Mutating a minibinder against a Dietzia nuclear transport factor 2 family protein

The starting design is a 71-residue minibinder that lays its second helix across the target, a nuclear transport factor 2 family protein from Dietzia, with support from its first and third helices. Every structure and effect here is computed rather than measured, resting on how a model rates the predicted interface.

Target sequence: MPTPHGPLTADDRTDILALTSRYAHALDRHDWDQLSSVFAPNARMEFAGLPPETGPAAIAAVCARALEPLEASQHLVGSPLLETLGDSVTVSSYFHAQHVRTVDGRTALFTVAGTYDDLVERRPEGWLISLRRQSVSWQAGDPRVLG

Starting design: MREERRRERREELLRQLRRLKEYMEENGGDDELYFNGFYFFFGRYLSDDDDDDPDERFEKFRKLYEEVINE

Folding the sequences together gives this model.
């Protein structure tokens, strides 16, 4: 039997939206413990261009491998739409991710932009992401930045 | 020690690339998106830790990627 929790409060909405901000800052600061903390224990991450990863540790390891070699990155996530789905909440957001590295003595950039479609669940320890599906709308720049 | 670590990374890269190939066959999609995504997450598997030539790494990786994906 589902446990009713009532309508989302303003505090609930604040906490749910904070997950995305914590995710973005954790990525760009390489704070892999903080990144892990936004995901539920069996969370699934579907990265565009890669088979899915399951669990906070696996998700953090993939992100670390991708981002630690860069000179800089910046993930901007916004325009969230929240909808209740039973005791869970879906969140659709846009993201822009910039990636920076020196290539041939010059600063090079690679931009990835798209959408996160999330399922967020209330758990005893708070709101956590149980599914994040990344879709890419466009990419631009020098792909040599990426590897 | 360095040679053994390099071999292990290459073996893992090939496993992940074959996993990607199966995923692409099941899901379809944009070839450029798949290459860029895979290179983003695995491009360093072919590099030595002490040498970071982005052009050589990119060309070597693309060659291997195309060999496996087009098998």
């Amino acid at each position: 039997m589902p446990t009713p929790h009532g309508p989302l409060t303003a505090d609930d909405r604040t906490d749910i939206l904070a997950l995305t901000s914590r995710y973005a800052h954790a990525l760009d600061r390489h704070d892999w413990d903080q990144l892990s903390s936004v995901f539920a224990p069996n969370a699934r991450m579907e990265f565009a261009g890669l088979p899915p990863e399951t669990g906070p540790a696996a998700i953090a390891a993939v992100c670390a491998r991708a981002l630690e070699p860069l000179e800089a990155s910046q993930h901007l996530v916004g325009s969230p739409l929240l909808e209740t789905l039973g005791d869970s909440v879906t969140v659709s957001s846009y993201f822009h991710a910039q990636h920076v590295r020196t290539v041939d003595g010059r600063t090079a950039l690679f931009t990835v932009a798209g959408t996160y479609d999330d399922l967020v669940e209330r758990r005893p320890e708070g709101w956590l992401i149980s599914l994040r599906r990344q879709s890419v709308s466009w990419q631009a720049g020098d792909p040599r930045v990426l590897g | 020690m360095r040679e053994e670590r390099r071999r292990e990374r290459r073996e893992e890269l090939l496993r992940q690339l074959r996993r990607l190939k199966e995923y692409m066959e099941e899901n379809g999609g944009d070839d450029e998106l798949y290459f860029n995504g895979f290179y983003f997450f695995f491009g360093r598997y072919l590099s030595d830790d002490d040498d970071d030539d982005p052009d050589e790494r990119f060309e070597k990786f693309r060659k291997l990627y195309e060999e496996v994906i087009n098998e």

In the binder's second helix, Phe40 and Phe41 meet a largely nonpolar target surface that includes Phe47, Leu50, Val62, Ala66, Leu67 and Leu146. From the first helix, Arg19 and Tyr23 reach the target loop around Pro51, and Arg19 forms a salt bridge with target Glu53. From the third, Asp55 and Phe58 meet target Arg144. Each design below is made from, and compared with, the best design so far, called the parent.

1. Binder Leu33, in the second helix, rests against target Ala48 and Val136. What is your call on L33D: keep, cut or indifferent? Prediction: Cut; modelled binding is far worse. The binder can no longer be placed with confidence, so its new contacts are unknown. A charged carboxylate is probably a poor substitute for leucine against two nonpolar side chains.

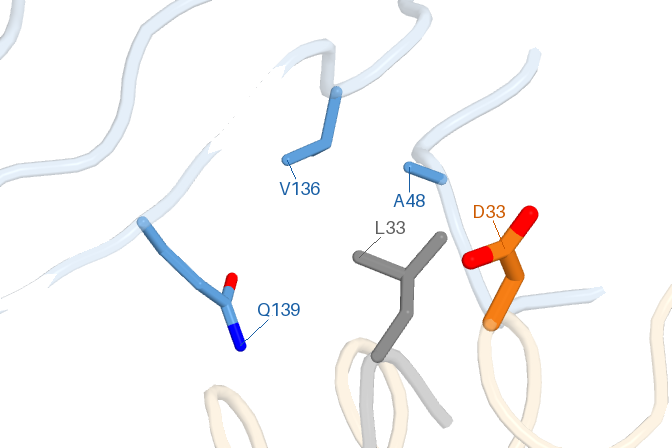
L33D beside target Ala48, Val136 and Gln139, with the old side chain gray, the new one orange and target residues blue. These views use one predicted model apiece and draw its polar contacts as dashes; the text counts only contacts that most of the models share.

2. L33H puts histidine in place of the same leucine, next to target Ala48 and Val136. What happens to predicted binding? Prediction: It falls sharply, and the parent stays. Again there is no reliable pose. Since both an acid and a polar ring fail, this spot appears to need a nonpolar side chain shaped like leucine.

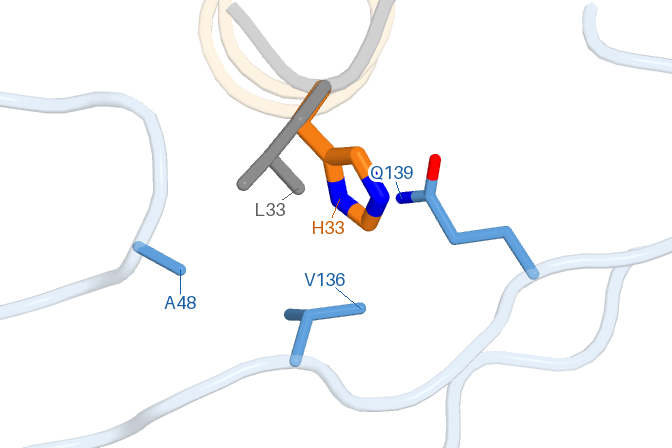
L33H laid onto the parent's pose, with target Ala48, Val136 and Gln139.

3. Binder Pro54, in the third helix, only grazes target Val103 and Arg144. Is P54E predicted to be favourable or unfavourable for binding? Prediction: Neither; it looks neutral and is not carried forward. Glu54 forms a salt bridge with target Arg101, while binder Asn36 and Tyr39 pick up target Leu146 and Arg144, respectively. The contacts do not explain why these additions bring no gain.

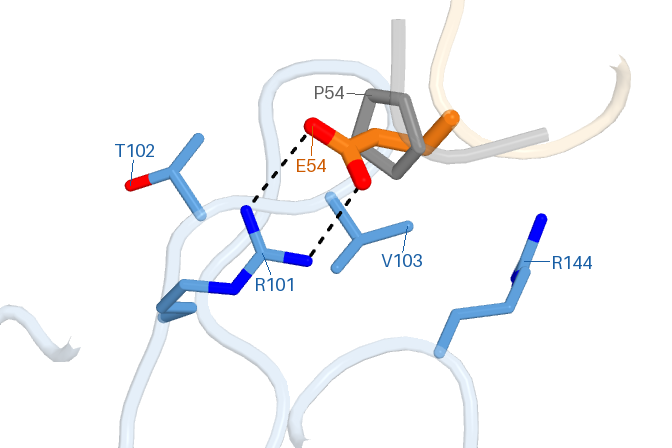
P54E with target Arg101, Thr102, Val103 and Arg144.

4. Binder Gly37, in the second helix, makes only faint contact with target Ala48. Does G37S make the modelled binder stickier? Prediction: Yes, stickier, and this design becomes the parent. Ser37 hydrogen-bonds to the backbone of target Ala48 and sits against Gly49, and binder Tyr23 now reaches target Leu50. Serine seems small enough to fit beside the loop while giving its backbone a polar partner.

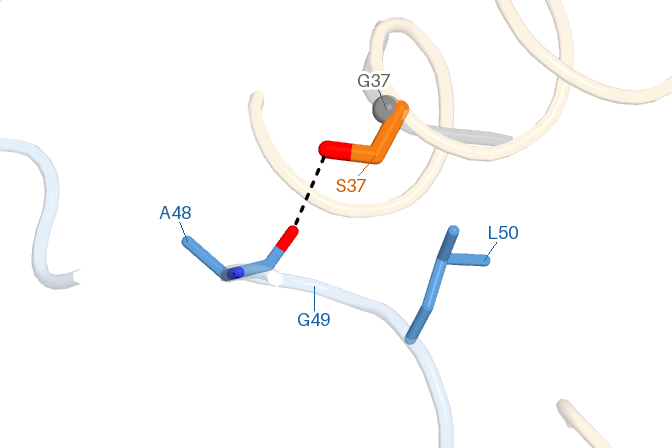
G37S beside target Ala48, Gly49 and Leu50.

5. Binder Tyr39, in the second helix, lies against Leu146 and Gly147 at the end of the target chain. What would you expect Y39H to do to binding strength, if anything? Prediction: Probably weaken it, so Tyr39 stays. His39 retains both contacts and adds a hydrogen bond to the backbone of target Leu146. That bond apparently does not make up for a smaller, more polar ring.

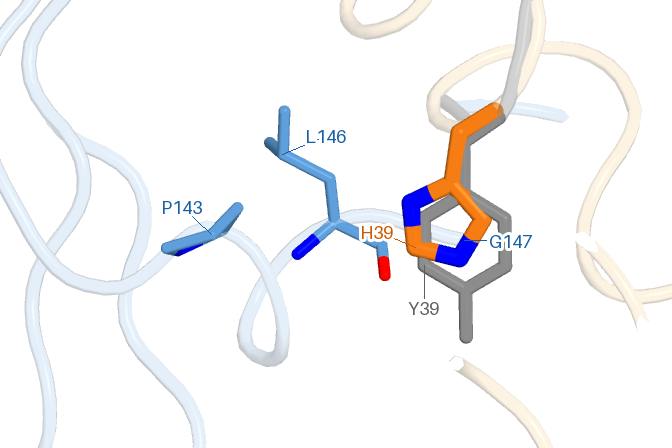
Y39H with target Pro143, Leu146 and Gly147.

6. Binder Tyr23, in the first helix, leans on target Leu50 and Pro51. Does Y23K weaken or strengthen the computed grip? Prediction: It weakens it, and the parent stands. Lys23 instead touches target Gly49 and hydrogen-bonds to its backbone. Elsewhere, binder Arg19 and Ser37 lose their bonds to the target backbone, and binder Tyr34 leaves Gly49. New contacts from binder Asn36 to target Phe110 and from Ser37 to target Gln139 seem not to offset the lost ring and the disturbed hold on the loop.

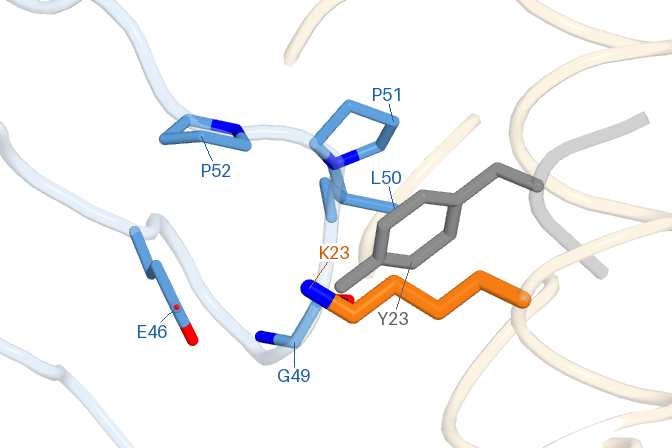
Y23K with target Glu46, Gly49, Leu50, Pro51 and Pro52.

7. Y23F removes only the hydroxyl from the tyrosine lying on target Leu50 and Pro51. Keep, cut or indifferent? Prediction: Indifferent; modelled binding is flat, and the parent retains Tyr23. Phe23 covers both target residues and also touches Pro52. This suggests that the ring does the work and the hydroxyl is dispensable.

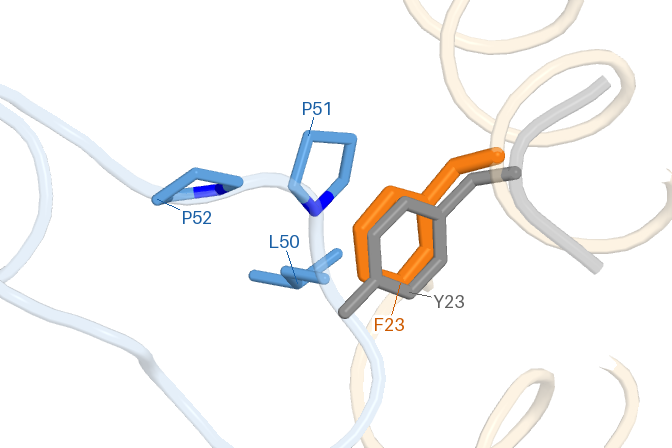
Y23F beside target Leu50, Pro51 and Pro52.

8. Binder Arg44, in the second helix, touches target Gly147 and lies near the like charge of target Arg101. If R44F is introduced, what happens to predicted binding? Prediction: It decreases, so Arg44 stays. Phe44 contacts target Pro69 in place of Gly147. Binder Ser37 gains target Leu50, and binder Asp53 is no longer near target Asp104. Relieving like-charge pairs might be expected to help, so the contacts give no clear explanation; a flexible polar side chain may simply suit this spot better.

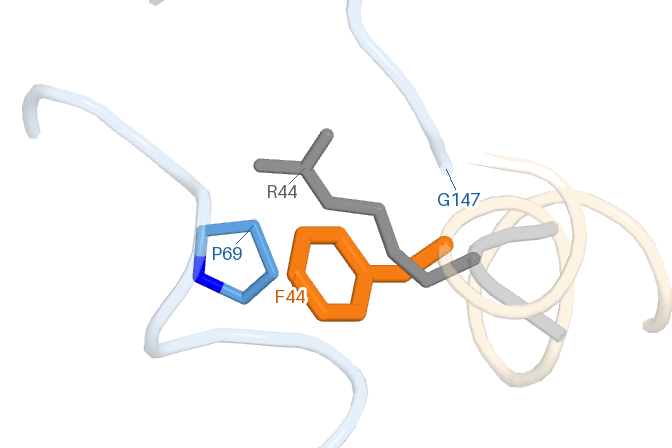
R44F with target Pro69 and Gly147.

9. Binder Gly43, in the second helix, just brushes target Gly147. Is G43Q favourable or unfavourable for computed binding? Prediction: Strongly unfavourable, and it is dropped. No dependable pose emerges from which to read contacts. One plausible reason is that the helix passes too close to the target here to accommodate glutamine.

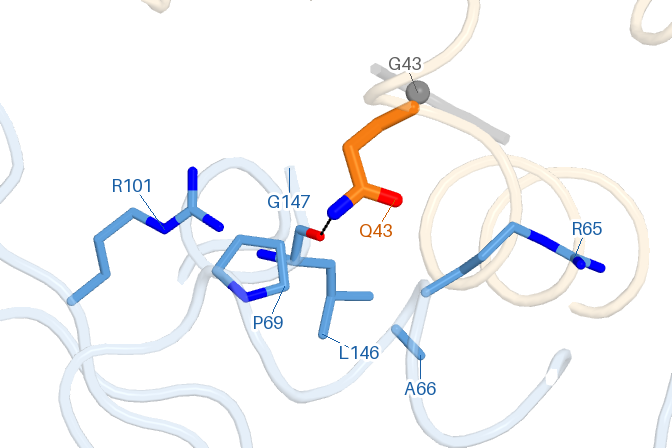
G43Q with target Arg65, Ala66, Pro69, Arg101, Leu146 and Gly147.

10. Y39D replaces the binder ring that meets target Leu146 and Gly147 with a short acid. Does it make the modelled binder stickier? Prediction: No, far less sticky, and the parent is unchanged. Asp39 only skims target Pro143, Leu146 and Gly147. Together with the milder loss for histidine, this suggests that position 39 needs a broad, mostly nonpolar face.

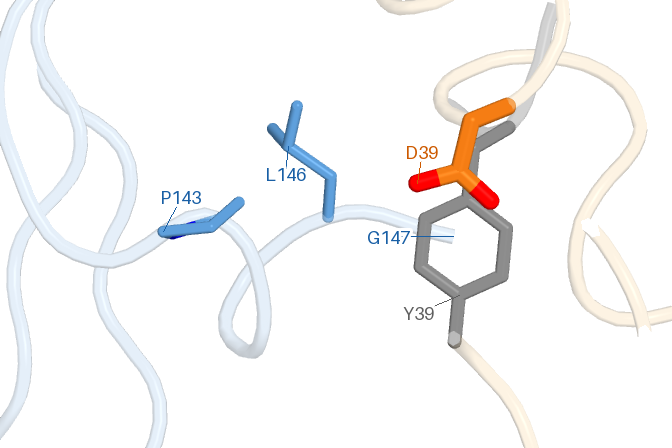
Y39D beside target Pro143, Leu146 and Gly147.

11. In the current parent, binder Pro54 has no consistent contact with the target. What would you expect P54D to do to binding strength? Prediction: Probably strengthen it; the parent is now G37S+P54D. Asp54 forms a salt bridge with target Arg101 and rests on Val103. It lies near the like charge of target Asp104, though binder Asp53 no longer does. Binder Ser37 and Phe38 also gain target Leu50, and binder Phe40 gains target Leu70. Glutamate makes the same bridge without benefit in an earlier parent, so the fit of the shorter acid may matter as well as its charge.

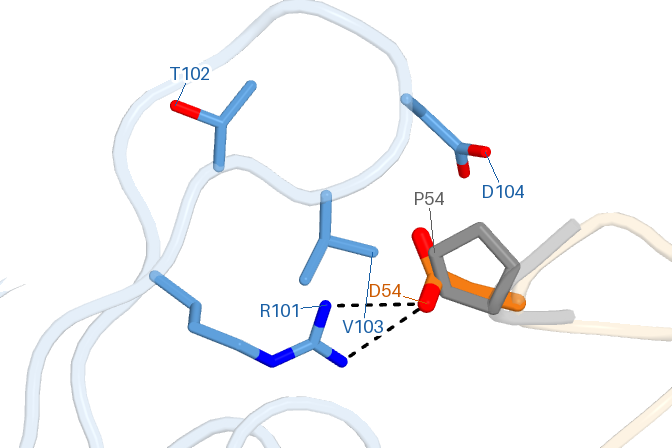
P54D with target Arg101, Thr102, Val103 and Asp104.

12. Binder Phe40, in the second helix, nestles among target Ala66, Leu67, Leu70, His99 and Leu146. Does F40T weaken or strengthen the predicted grip? Prediction: It weakens it, so Phe40 stays. Thr40 reaches only Ala66, and binder Phe41 loses target Phe47, although binder Asn36 gains Leu146. Threonine is probably too short and polar to fill this mostly hydrophobic pocket.

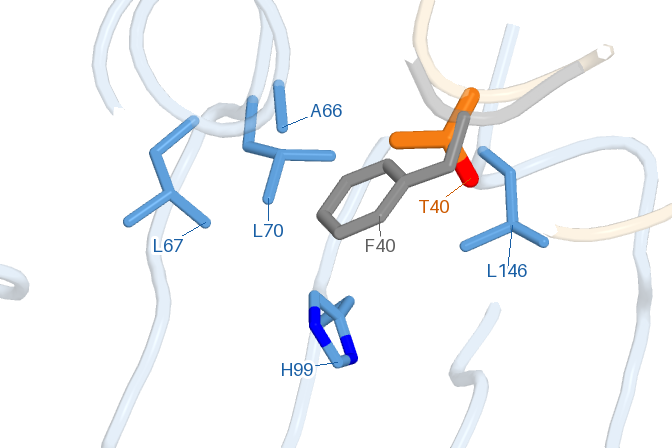
F40T with target Ala66, Leu67, Leu70, His99 and Leu146.

13. Binder Asp54 pairs with target Arg101 and touches Val103, close to Asp104. What is your call on D54S: keep, cut or indifferent? Prediction: Cut; computed binding worsens. Ser54 makes only glancing contact with target Arg101, Val103 and Arg144, while binder Asn36 gains target Leu146. The salt bridge and the valine contact together appear to be worth more than relief from the nearby negative charge.

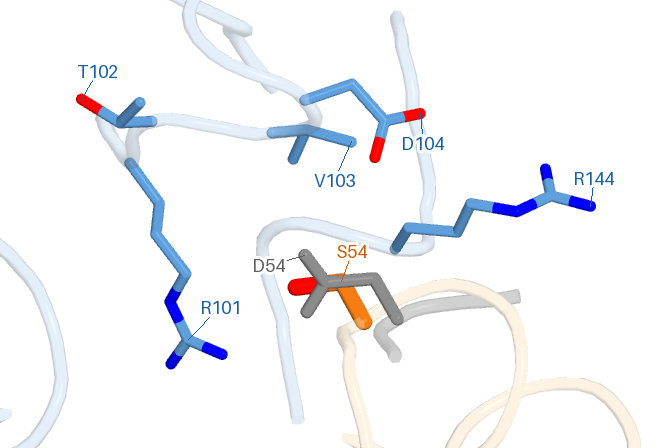
D54S with target Arg101, Thr102, Val103, Asp104 and Arg144.

14. Binder Tyr34, in the second helix, sits against target Gly49. With Y34N, what happens to predicted binding? Prediction: It increases, and the parent becomes Y34N+G37S+P54D. Asn34 hydrogen-bonds to the backbone of Gly49. Binder Leu33 now touches that glycine while Ser37 leaves it, and binder Asn36 reaches target Leu146. Glycine offers a ring little surface, so a short amide that bonds to its backbone is probably the better match.

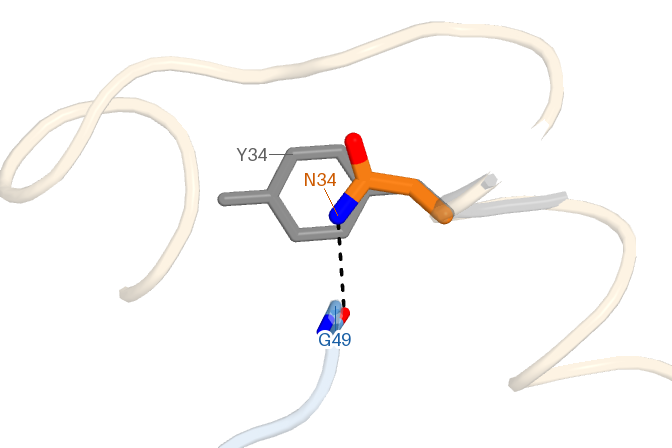
Y34N beside target Gly49.

15. Binder Leu20, in the first helix, is only just within reach of target Gly49, Leu50 and Pro51. Is L20K favourable or unfavourable for modelled binding? Prediction: Very unfavourable, and Leu20 stays. Lys20 hydrogen-bonds to the backbone of Gly49, but binder Asn34 loses its own bond there, and binder Leu33 and Ser37 lose Gly49 and Leu50, respectively. Lysine may displace better partners from the loop, and leucine may also help hold the binder's helices together.

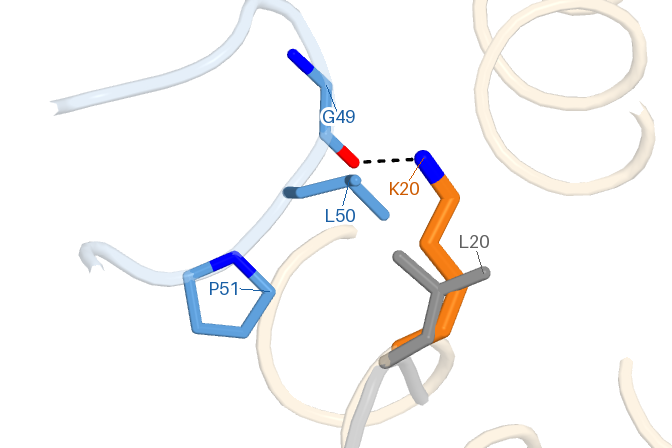
L20K with target Gly49, Leu50 and Pro51.

16. Y23A trims the binder side chain lying over target Leu50 and Pro51 to a methyl group. Is the binder predicted to become stickier? Prediction: No, much less sticky, and the mutation is dropped. Ala23 has no lasting target contact, though binder Ser37 regains target Gly49. With phenylalanine tolerated and lysine and alanine both costly, the likely requirement is a ring that covers this part of the loop.

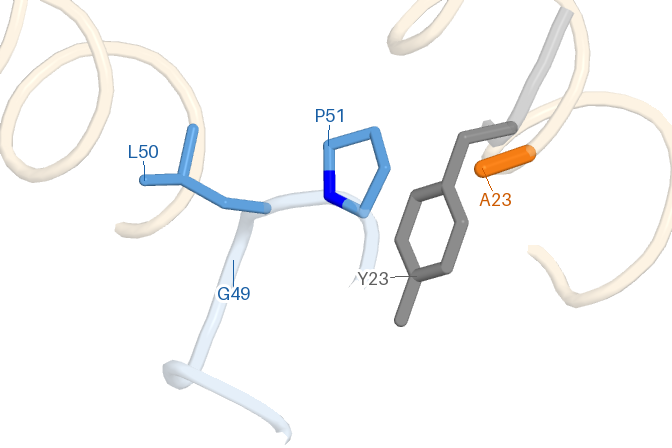
Y23A with target Gly49, Leu50 and Pro51.

17. Binder Phe42, in the second helix, lies along target Arg65. What, if anything, would you expect F42I to do to binding strength? Prediction: Probably weaken it greatly, so the parent stands. The binder's placement becomes too uncertain to assign contacts. A flat ring can lie against arginine in a way that branched isoleucine cannot, which may explain the loss, although a disturbance to the binder's own fold is also possible.

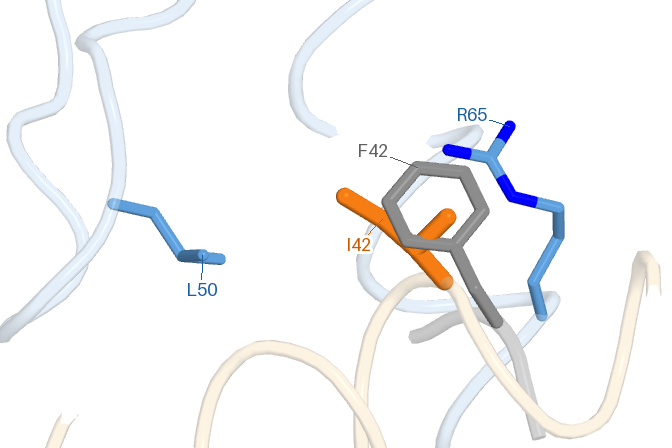
F42I beside target Leu50 and Arg65.

18. Y39F takes the hydroxyl off the binder tyrosine resting on target Leu146 and Gly147. Keep, cut or indifferent? Prediction: Indifferent; computed binding is level, and Tyr39 remains. Phe39 holds both contacts and adds target Arg144. Set beside histidine and aspartate, this points to the large, mostly nonpolar ring as the useful feature.

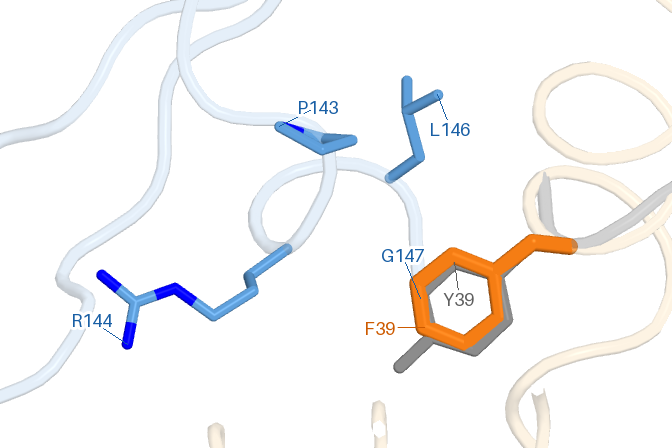
Y39F with target Pro143, Arg144, Leu146 and Gly147.

19. Binder Asp55, in the third helix, lies against target Arg144 in a salt bridge, near the like charge of target Asp104. Does D55Q weaken or strengthen the modelled grip? Prediction: Neither; the grip is essentially unchanged, and Asp55 stays. Gln55 hydrogen-bonds to Arg144. Losing the charge removes both an attraction and a repulsion, which may roughly cancel.

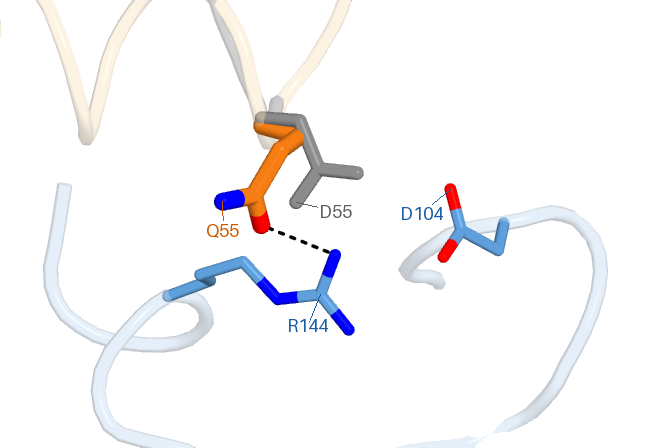
D55Q beside target Asp104 and Arg144.

The best design overall is Y34N+G37S+P54D. It is predicted to bind far better than the starting design, and its interface is modelled with confidence.

Final design: MREERRRERREELLRQLRRLKEYMEENGGDDELNFNSFYFFFGRYLSDDDDDDDDERFEKFRKLYEEVINE

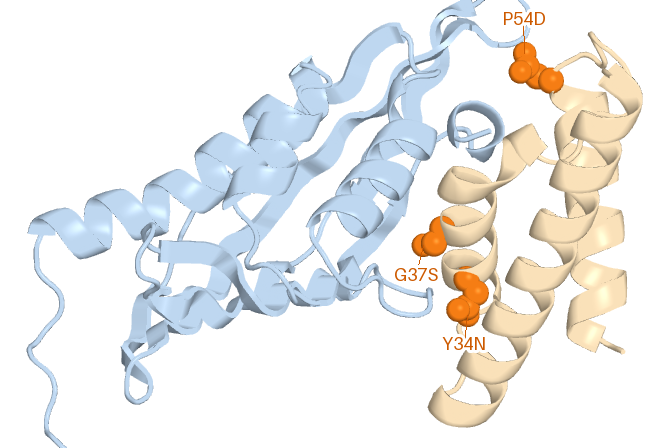
The whole final complex, with the target pale blue, the binder pale orange and the side chains of Y34N+G37S+P54D as orange spheres.

For this target, the predictions favour an interface carried by the nonpolar side chains of the binder's second helix. They favour leucine at 33 against target Ala48 and Val136, tyrosine or phenylalanine at 39 against target Leu146, phenylalanine at 40 in the pocket around target Leu67, and phenylalanine at 42 along target Arg65. In the first helix, position 23 does best with an aromatic ring over target Leu50 and Pro51. Binder Arg19, Phe41 and Phe58 also sit in the interface, but no mutation tests them.

Around that core, the predicted gains come from short polar side chains: asparagine at 34 and serine at 37 bonding to the backbone of target Gly49 and Ala48, and aspartate at 54 pairing with target Arg101. Binder position 55 accepts either aspartate or glutamine opposite target Arg144. The predictions argue against replacing the rings at 23, 39, 40 and 42 with smaller or charged side chains, and against aspartate or histidine at 33, lysine at 20, glutamine for binder Gly43 and phenylalanine for binder Arg44. They favour a new hydrogen bond or salt bridge only where it leaves the main nonpolar contacts in place.